# Mutating a nanobody against DNA polymerase III subunit epsilon

An aspartate projects from a helix of the target, near a phenylalanine, a tyrosine and the edge of a β-strand. This patch on bacterial DNA polymerase III subunit epsilon was the modelled site of a 113-residue nanobody.

Target sequence: MIDTYVAIDLETTGTNPAEDRIIEVGAAKVECGRVVSTFSTFVNPQISISPRITSLTGITDEDVAGAPVIADIIADMIAYTKDVPILGHNVIFDYSFIKKAAANSKLEYAKEGIDTLKIAQRILPDVPHKNLPALCEHFKIDPGKSHRALDDAISASKLYYALYAVNPEDEMFNKAMVLNYSVKKDSPITPAQKKYLTALAQYHNVAVTVPIDSMTKSQASRMIDGIIGQYGRIPVY

Starting nanobody: QVQLQESGGGLVQPGGSLRLSCAASGTTLSRKKMGWYRQAPGKERELVASIFRSGLPIYAESVEGRFTISRDNVKNTLYLQMNSLKPEDTAMYYCRDEDTDSWGQGTQVTVSS

Modelled complex:
């Protein structure tokens, strides 16, 4: 089995690496099956954390206000994972956020991963719930404080060995898989979005503080959705 | 030439605290990955804590929650605050400049009942 890796978990403001941001990083370096060091920090996302995310993670605006921004630490995060695969429960999620952050800082990031969710799907086809808390309960693994990044990273590492104990002959334990995420460049705002956002802002008398012509598709979509959510749609007959 | 000088070691009872200092010359700590390592008799030297250029710390699992690494860029000094000390923390403690692989002479920490 591969027994030298970095277990990693992120807490984020949402599930879309193109739009959402990292708010906590937890990592544990494992050498020869033993945790040898840990890495843990809050990250200031520079946007408000929604009440829904605070309910899920326990992380508040106050927790992250004094924390570093992702641009200040991304190089160190990359260096911490150097020369070994990363491990996580649905690790493509964490990889995608890190790769997006790396690209935003003009840094390369390419990794192989060990995905405990994929291993569990192969080894435990008859277990109905394969989220990390459910599998920790199944194997009687103490999850620590669930939805805290370091505790979840360590739990994924423990789950890896519990899955190995179920079927140690499976070749999946001898290989890490190439992780693929294409960082999309945001396209410029489209003529249709410009027209709609302009009309929406004028109808509701909302000031747009970012020059509309300089927006990306994603920025325009978010602003359109925000105005609609707060003020409603323009009536169409 | 990088020179590192540790101080602050000594004898302490279990549950006690010590603060180690590492004074640096020939380098600026604010731009470097720095670390504390320890070596107990008959054992290999092991990581205790590191601090990245960003100020982000890394801790050995065995000291997580008990030890705090920090640096003072004005004094050009690296610190290790050690709380809740245990007999297994007994070792020679070394400061390391991770970028140049330069080591200090070490300071002895002894935790005895």
């Amino acid at each position: 089995m591969i027994d030298t890796y970095v277990a990693i978990d992120l807490e984020t403001t949402g599930t879309n690496p193109a739009e959402d941001r990292i708010i906590e990083v937890g990592a544990a370096k494992v050498e020869c099956g033993r945790v040898v060091s840990t890495f843990s920090t809050f990250v200031n996302p520079q946007i408000s954390i929604s009440p829904r995310i605070t309910s899920l993670t326990g992380i508040t605006d106050e927790d992250v206000a004094g924390a570093p921004v992702i641009a200040d630490i991304i190089a160190d995060m990359i260096a911490y994972t150097k020369d070994v695969p990363i491990l996580g429960h649905n690790v493509i999620f964490d990889y995608s956020f890190i790769k997006k952050a790396a690209a935003n800082s003009k840094l390369e990031y390419a990794k192989e991963g060990i995905d405990t969710l994929k291993i569990a799907q192969r080894i435990l086809p008859d277990v109905p719930h394969k989220n990390l808390p459910a599998l920790c309960e199944h194997f009687k693994i103490d999850p620590g404080k669930s939805h805290r990044a370091l505790d979840d990273a360590i739990s994924a590492s423990k789950l890896y060995y519990a899955l190995y104990a179920v079927n140690p002959e499976d070749e999946m334990f001898n290989k890490a898989m190439v992780l693929n995420y294409s960082v999309k460049k945001d396209s410029p705002i489209t003529p249709a979005q410009k027209k709609y956002l302009t009309a929406l802002a004028q109808y509701h008398n909302v000031a747009v503080t970012v020059p509309i012509d300089s927006m990306t598709k994603s920025q325009a979509s978010r602003m359109i959705d925000g105005i609609i959510g707060q003020y409603g749609r323009i009536p169409v007959y | 030439q990088v020179q590192l000088q540790e101080s602050g070691g000594g004898l302490v009872q279990p549950g006690g605290s010590l603060r180690l200092s590492c004074a640096a010359s020939g380098t600026t700590l604010s731009r470097k990955k720095m670390g504390w390592y320890r070596q107990a008799p008959g054992k290999e030297r092991e990581l205790v804590a590191s601090i990245f250029r960003s100020g982000l710390p890394i801790y050995a699992e065995s000291v997580e929650g008990r030890f705090t690494i920090s640096r003072d860029n004005v004094k050009n000094t690296l610190y290790l605050q050690m709380n809740s000390l245990k007999p297994e923390d007994t070792a020679m403690y070394y400061c390391r400049d991770e970028d140049t692989d330069s080591w200090g002479q070490g300071t002895q920490v002894t935790v005895s009942s």

All structures and outcomes described here were predicted by computation, and none was measured. Residues are numbered sequentially along each chain, not by an antibody scheme.

The starting design met the target mainly through CDR2, while its framework residues E61 and E64 touched target V35 and T38, respectively. Each round was made from, and compared with, the baseline, meaning the best design so far.

1. The first round introduced S54P/I58L/Y59I. Binder S54 had hydrogen-bonded to target D76, I58 had rested against target Y80, and Y59 had paired backbones with target T38. Predicted affinity fell sharply, and the starting design remained the baseline. The variant could not be placed reliably on the target. Proline lacks both a hydroxyl and a backbone NH, so it may have deprived D76 of a donor, although the other mutations could share the blame.

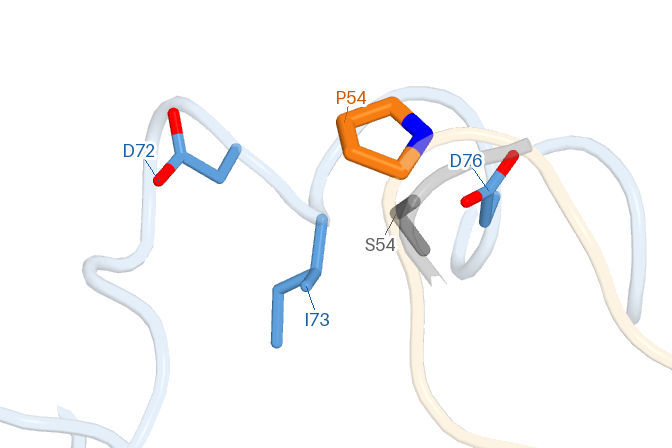
S54P overlaid on the earlier pose, with the old side chain gray, the new one orange, and target D72, I73 and D76 blue. In every panel, a dashed line is a polar contact in that particular model; only those that persist from model to model count as bonds in the text.

2. In F52M/R53P, the phenylalanine being replaced had lain against target F39 and D76, whereas the arginine had only grazed D76. The pair was predicted to strengthen binding and became the baseline. M52 kept only the D76 contact, but binder S54 gained a backbone hydrogen bond to D76 and contact with target I73, and binder I58 reached F39. Proline may have stiffened the loop in a useful shape, though its effect was not isolated.

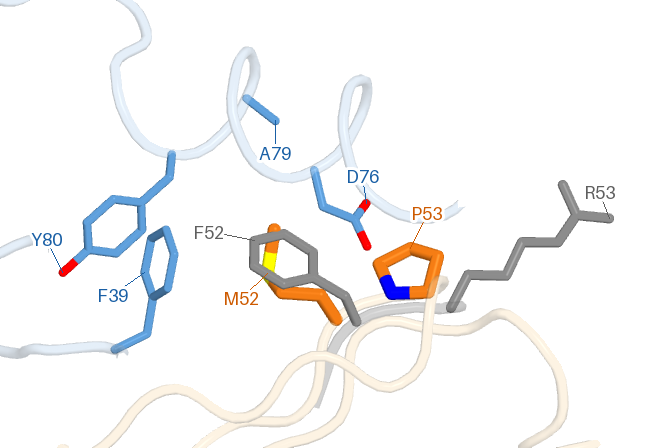
F52M/R53P with target F39, D76, A79 and Y80.

3. Next came S54T/L56H/I58L/Y59I. On the target, S54 had engaged I73 and D76, L56 had touched F39 and T41, I58 had spanned F39 and Y80, and Y59 had bonded to the T38 backbone. A large fall in predicted affinity left the baseline unchanged. No dependable binding mode emerged. I58L/Y59I recurred from round 1, which casts suspicion on that pair, but polar histidine may also have suited F39 poorly.

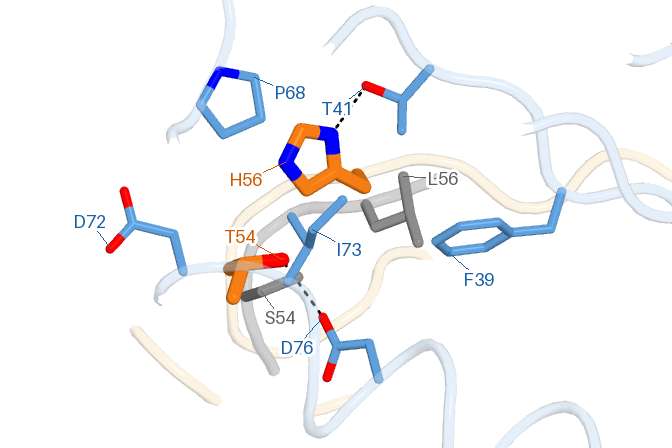
L56H and S54T with target F39, T41, P68, D72, I73 and D76.

4. M52Y/P57L/I58V changed a methionine lying against target D76, a proline brushing T38 and F39, and an isoleucine contacting F39 and Y80. Predicted affinity rose, and all three mutations were carried forward. Each new residue kept its predecessor's partners, so the contacts do not explain the gain. Valine does preserve isoleucine's nonpolar, β-branched character, which plausibly suits the two aromatic rings.

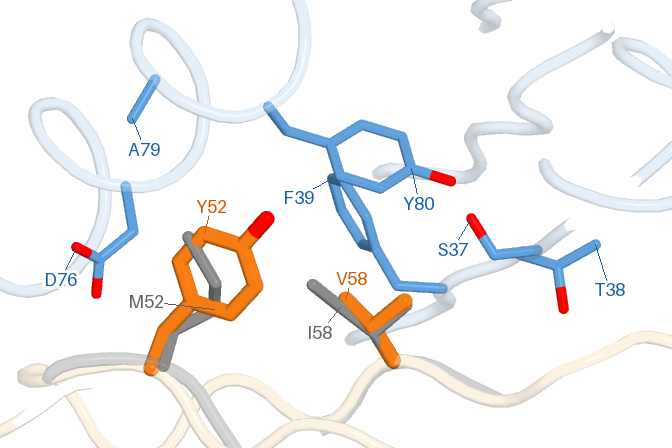
I58V and M52Y with target S37, T38, F39, D76, A79 and Y80.

5. Of the residues altered by K33I/S54R/D99T, only S54 had touched the target steadily, at I73 and D76. The set was predicted to strengthen binding and was adopted. R54 kept the backbone hydrogen bond to D76, lay along target D72 and D76, and formed a salt bridge with D72 and a hydrogen bond to its backbone. Binder Y52 gained target A79 and Y80, the G55 backbone bonded to D76, and L56 lost target T41. A long, positive side chain beside an acidic helix is the likeliest explanation, although I33 in CDR1 and T99 in CDR3, still without steady contacts, may have helped indirectly.

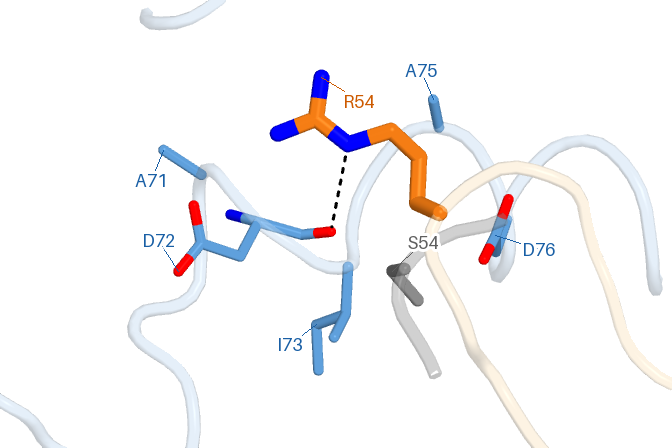
S54R with target A71, D72, I73, A75 and D76.

6. T28L/L29V/K32N/Y59S altered three CDR1 residues that had no lasting target contact, together with Y59, the backbone partner of target T38. Predicted affinity rose, making this variant the baseline. S59 kept the backbone pairing, and the new CDR1 residues gained no steady contact. The interface offered no clear cause, and no single mutation can be credited.

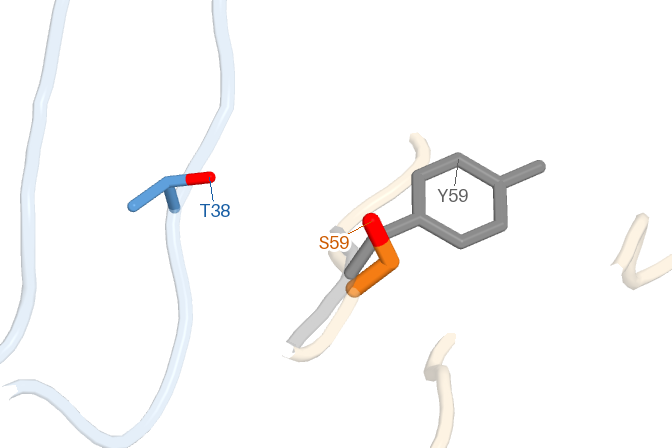
Y59S with target T38.

7. L57I/S59Y exchanged a leucine that had skimmed target T38 and F39 and restored tyrosine where serine had paired with T38. These mutations were predicted to weaken binding and were dropped. Both positions kept their contacts. Taken with round 6, the result suggests a preference for serine over tyrosine at position 59, but L57I could also account for the loss.

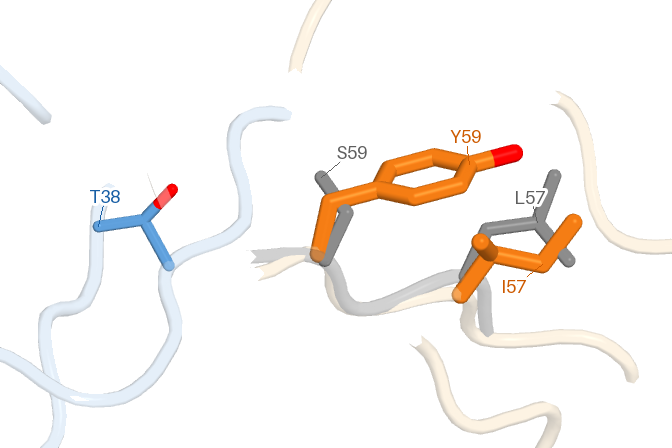
S59Y and L57I with target T38.

8. This round combined Y52N/P53L/L56F. In the baseline, Y52 had covered target D76, A79 and Y80, and P53 had grazed D76. L56 had by now settled against target F39 and D76, with a backbone hydrogen bond to the latter. Predicted affinity fell steeply, so the baseline stood. The variant's position on the target was uncertain. Plausibly, asparagine offered too little packing surface, losing proline loosened the loop, or phenylalanine crowded the site.

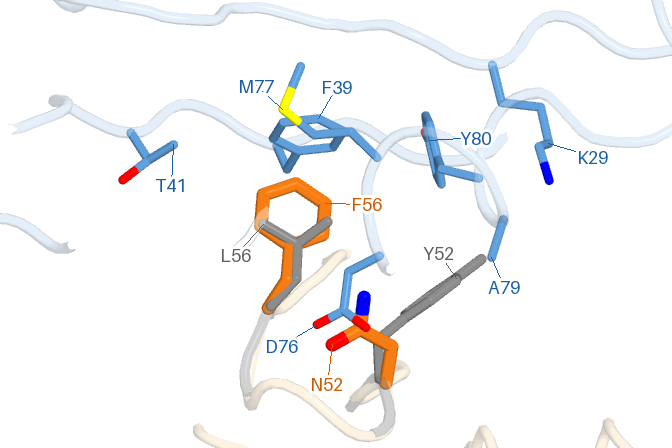
L56F and Y52N overlaid on the earlier pose, with target K29, F39, T41, D76, M77, A79 and Y80.

9. Y52R/R54H/L56K/V58H replaced Y52, which had contacted target D76, A79 and Y80; R54, which had lain along D72 and D76; and L56 and V58, which had shared F39. The combination was predicted to weaken binding greatly and was discarded. No convincing complex was obtained. Added positive charge might seem apt near aspartates, but here it probably came at the cost of nonpolar packing against F39 and Y80.

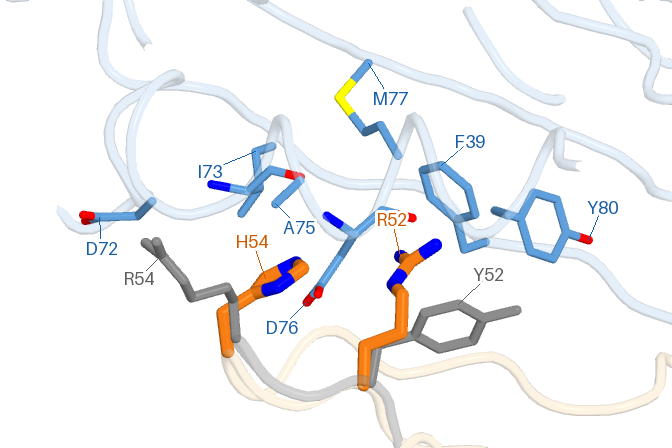
R54H and Y52R overlaid on the earlier pose, with target F39, D72, I73, A75, D76, M77 and Y80.

10. P53S/G55I/L56I altered the loop around target D76. P53 had touched it lightly, G55 and L56 had bonded to it through their backbones, and L56 had also contacted target F39. The fall in predicted affinity was large, and the baseline was retained. The new contacts could not be assigned reliably. Glycine permits backbone angles that isoleucine resists, so G55I may have distorted the turn.

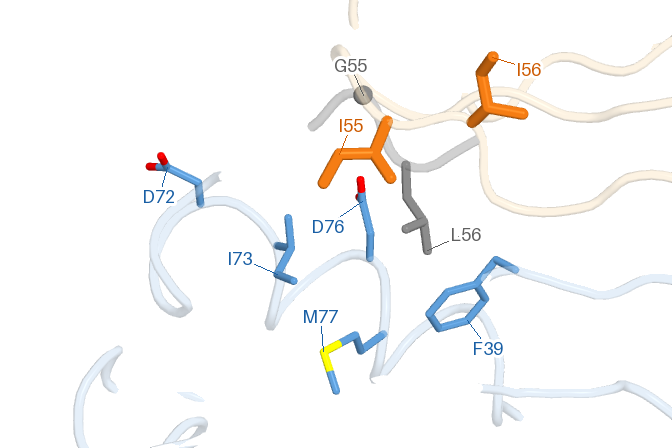
L56I and G55I overlaid on the earlier pose, with target F39, D72, I73, D76 and M77.

11. Before V58H/S59L, the valine had sat against target F39 and Y80, and the serine had paired with target T38. Predicted affinity fell far below the baseline, and neither mutation was kept. The variant found no well-defined placement. As in round 9, histidine may have been too large or polar for position 58, though S59L could have contributed.

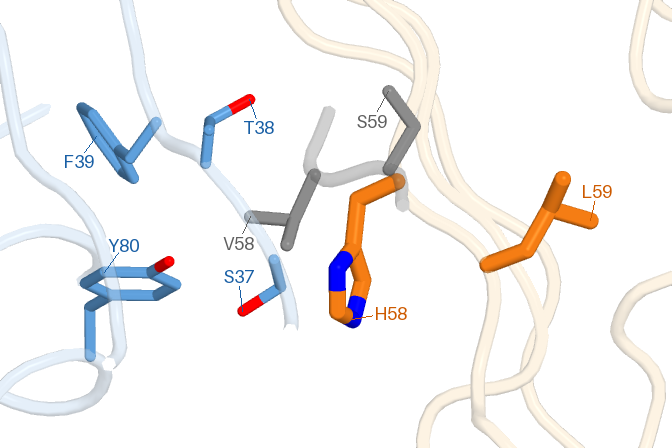
V58H/S59L with target S37, T38, F39 and Y80.

12. Y52F/P53G/G55R/V58T changed three residues bordering target D76, including the tyrosine that also reached A79 and Y80, along with the valine against F39 and Y80. Together they were predicted to weaken binding severely, leaving the baseline in place. Without a trustworthy complex, the cause is conjecture. Moving the glycine may have reshaped the turn, while threonine brought a hydroxyl to a nonpolar contact.

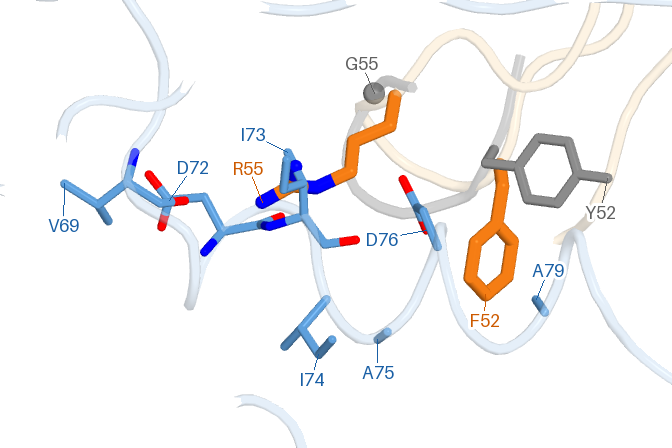
Y52F and G55R overlaid on the earlier pose, with target V69, D72, I73, I74, A75, D76 and A79.

13. Another set was R54N/G55L/L57V/S59N. R54 had engaged target D72 and D76, G55 had bonded to D76, L57 had brushed T38 and F39, and S59 had paired with T38. Predicted affinity fell heavily, and the set was not carried forward. Its binding geometry was unresolved. Losing arginine's reach and charge, or glycine's flexibility, could each have been responsible.

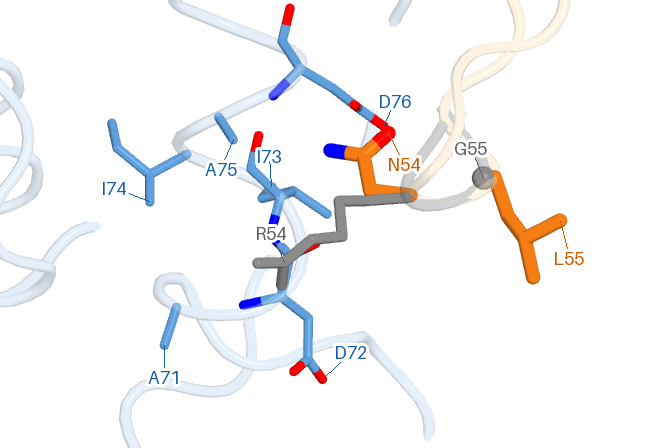
R54N and G55L overlaid on the earlier pose, with target A71, D72, I73, I74, A75 and D76.

14. G55S/S59R replaced two residues that had hydrogen-bonded through their backbones, to target D76 and T38 respectively. The pair was predicted to weaken binding greatly, and the baseline held. Both bonds persisted, so the contacts leave the loss unexplained. Even serine may have strained the turn at position 55, or arginine may have been poorly accommodated at 59.

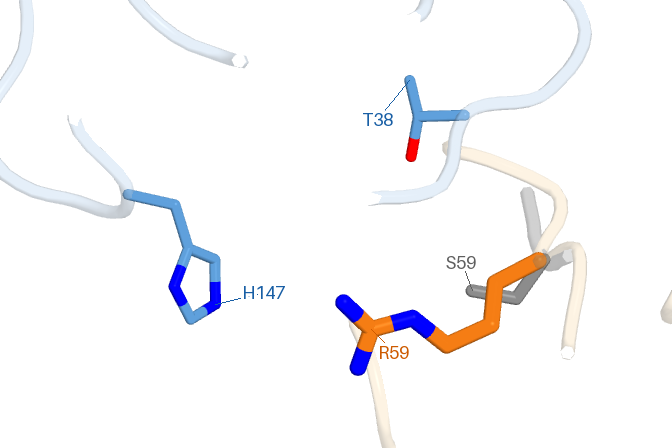
S59R with target T38 and H147.

The best design came from round 6, with predicted affinity far above that of the start and a confidently modelled interface. It carried T28L/L29V/K32N/K33I/F52Y/R53P/S54R/P57L/I58V/Y59S/D99T.

Final nanobody: QVQLQESGGGLVQPGGSLRLSCAASGTLVSRNIMGWYRQAPGKERELVASIYPRGLLVSAESVEGRFTISRDNVKNTLYLQMNSLKPEDTAMYYCRDETTDSWGQGTQVTVSS

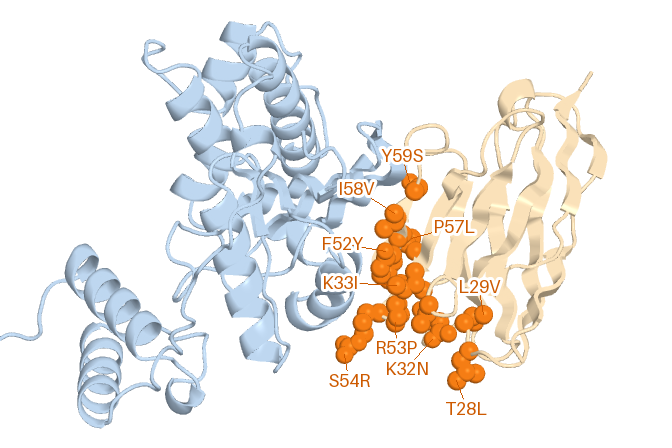
The final complex, with the target pale blue, the binder pale orange, and side chains that differ from the start as orange spheres.

Against this target, the predictions favor a CDR2 loop that presents the backbone of positions 54 to 56 to target D76, with proline at 53, glycine at 55, and arginine at 54 lying along the acidic helix. The arginine's packing persisted in the final model, whereas its salt bridge to target D72 did not. They also favor tyrosine at 52 against target D76, A79 and Y80, leucine at 56 against F39, and a compact aliphatic residue at 58 against F39 and Y80. At the strand edge, binder S59 supplies backbone pairing with target T38, while framework E61 rests against target V35 and T38.

The predictions disfavor polar or charged residues at binder positions 56 and 58, replacement of G55, and larger side chains in place of S59. Because these changes always came with other mutations, each preference is an inference from recurring patterns.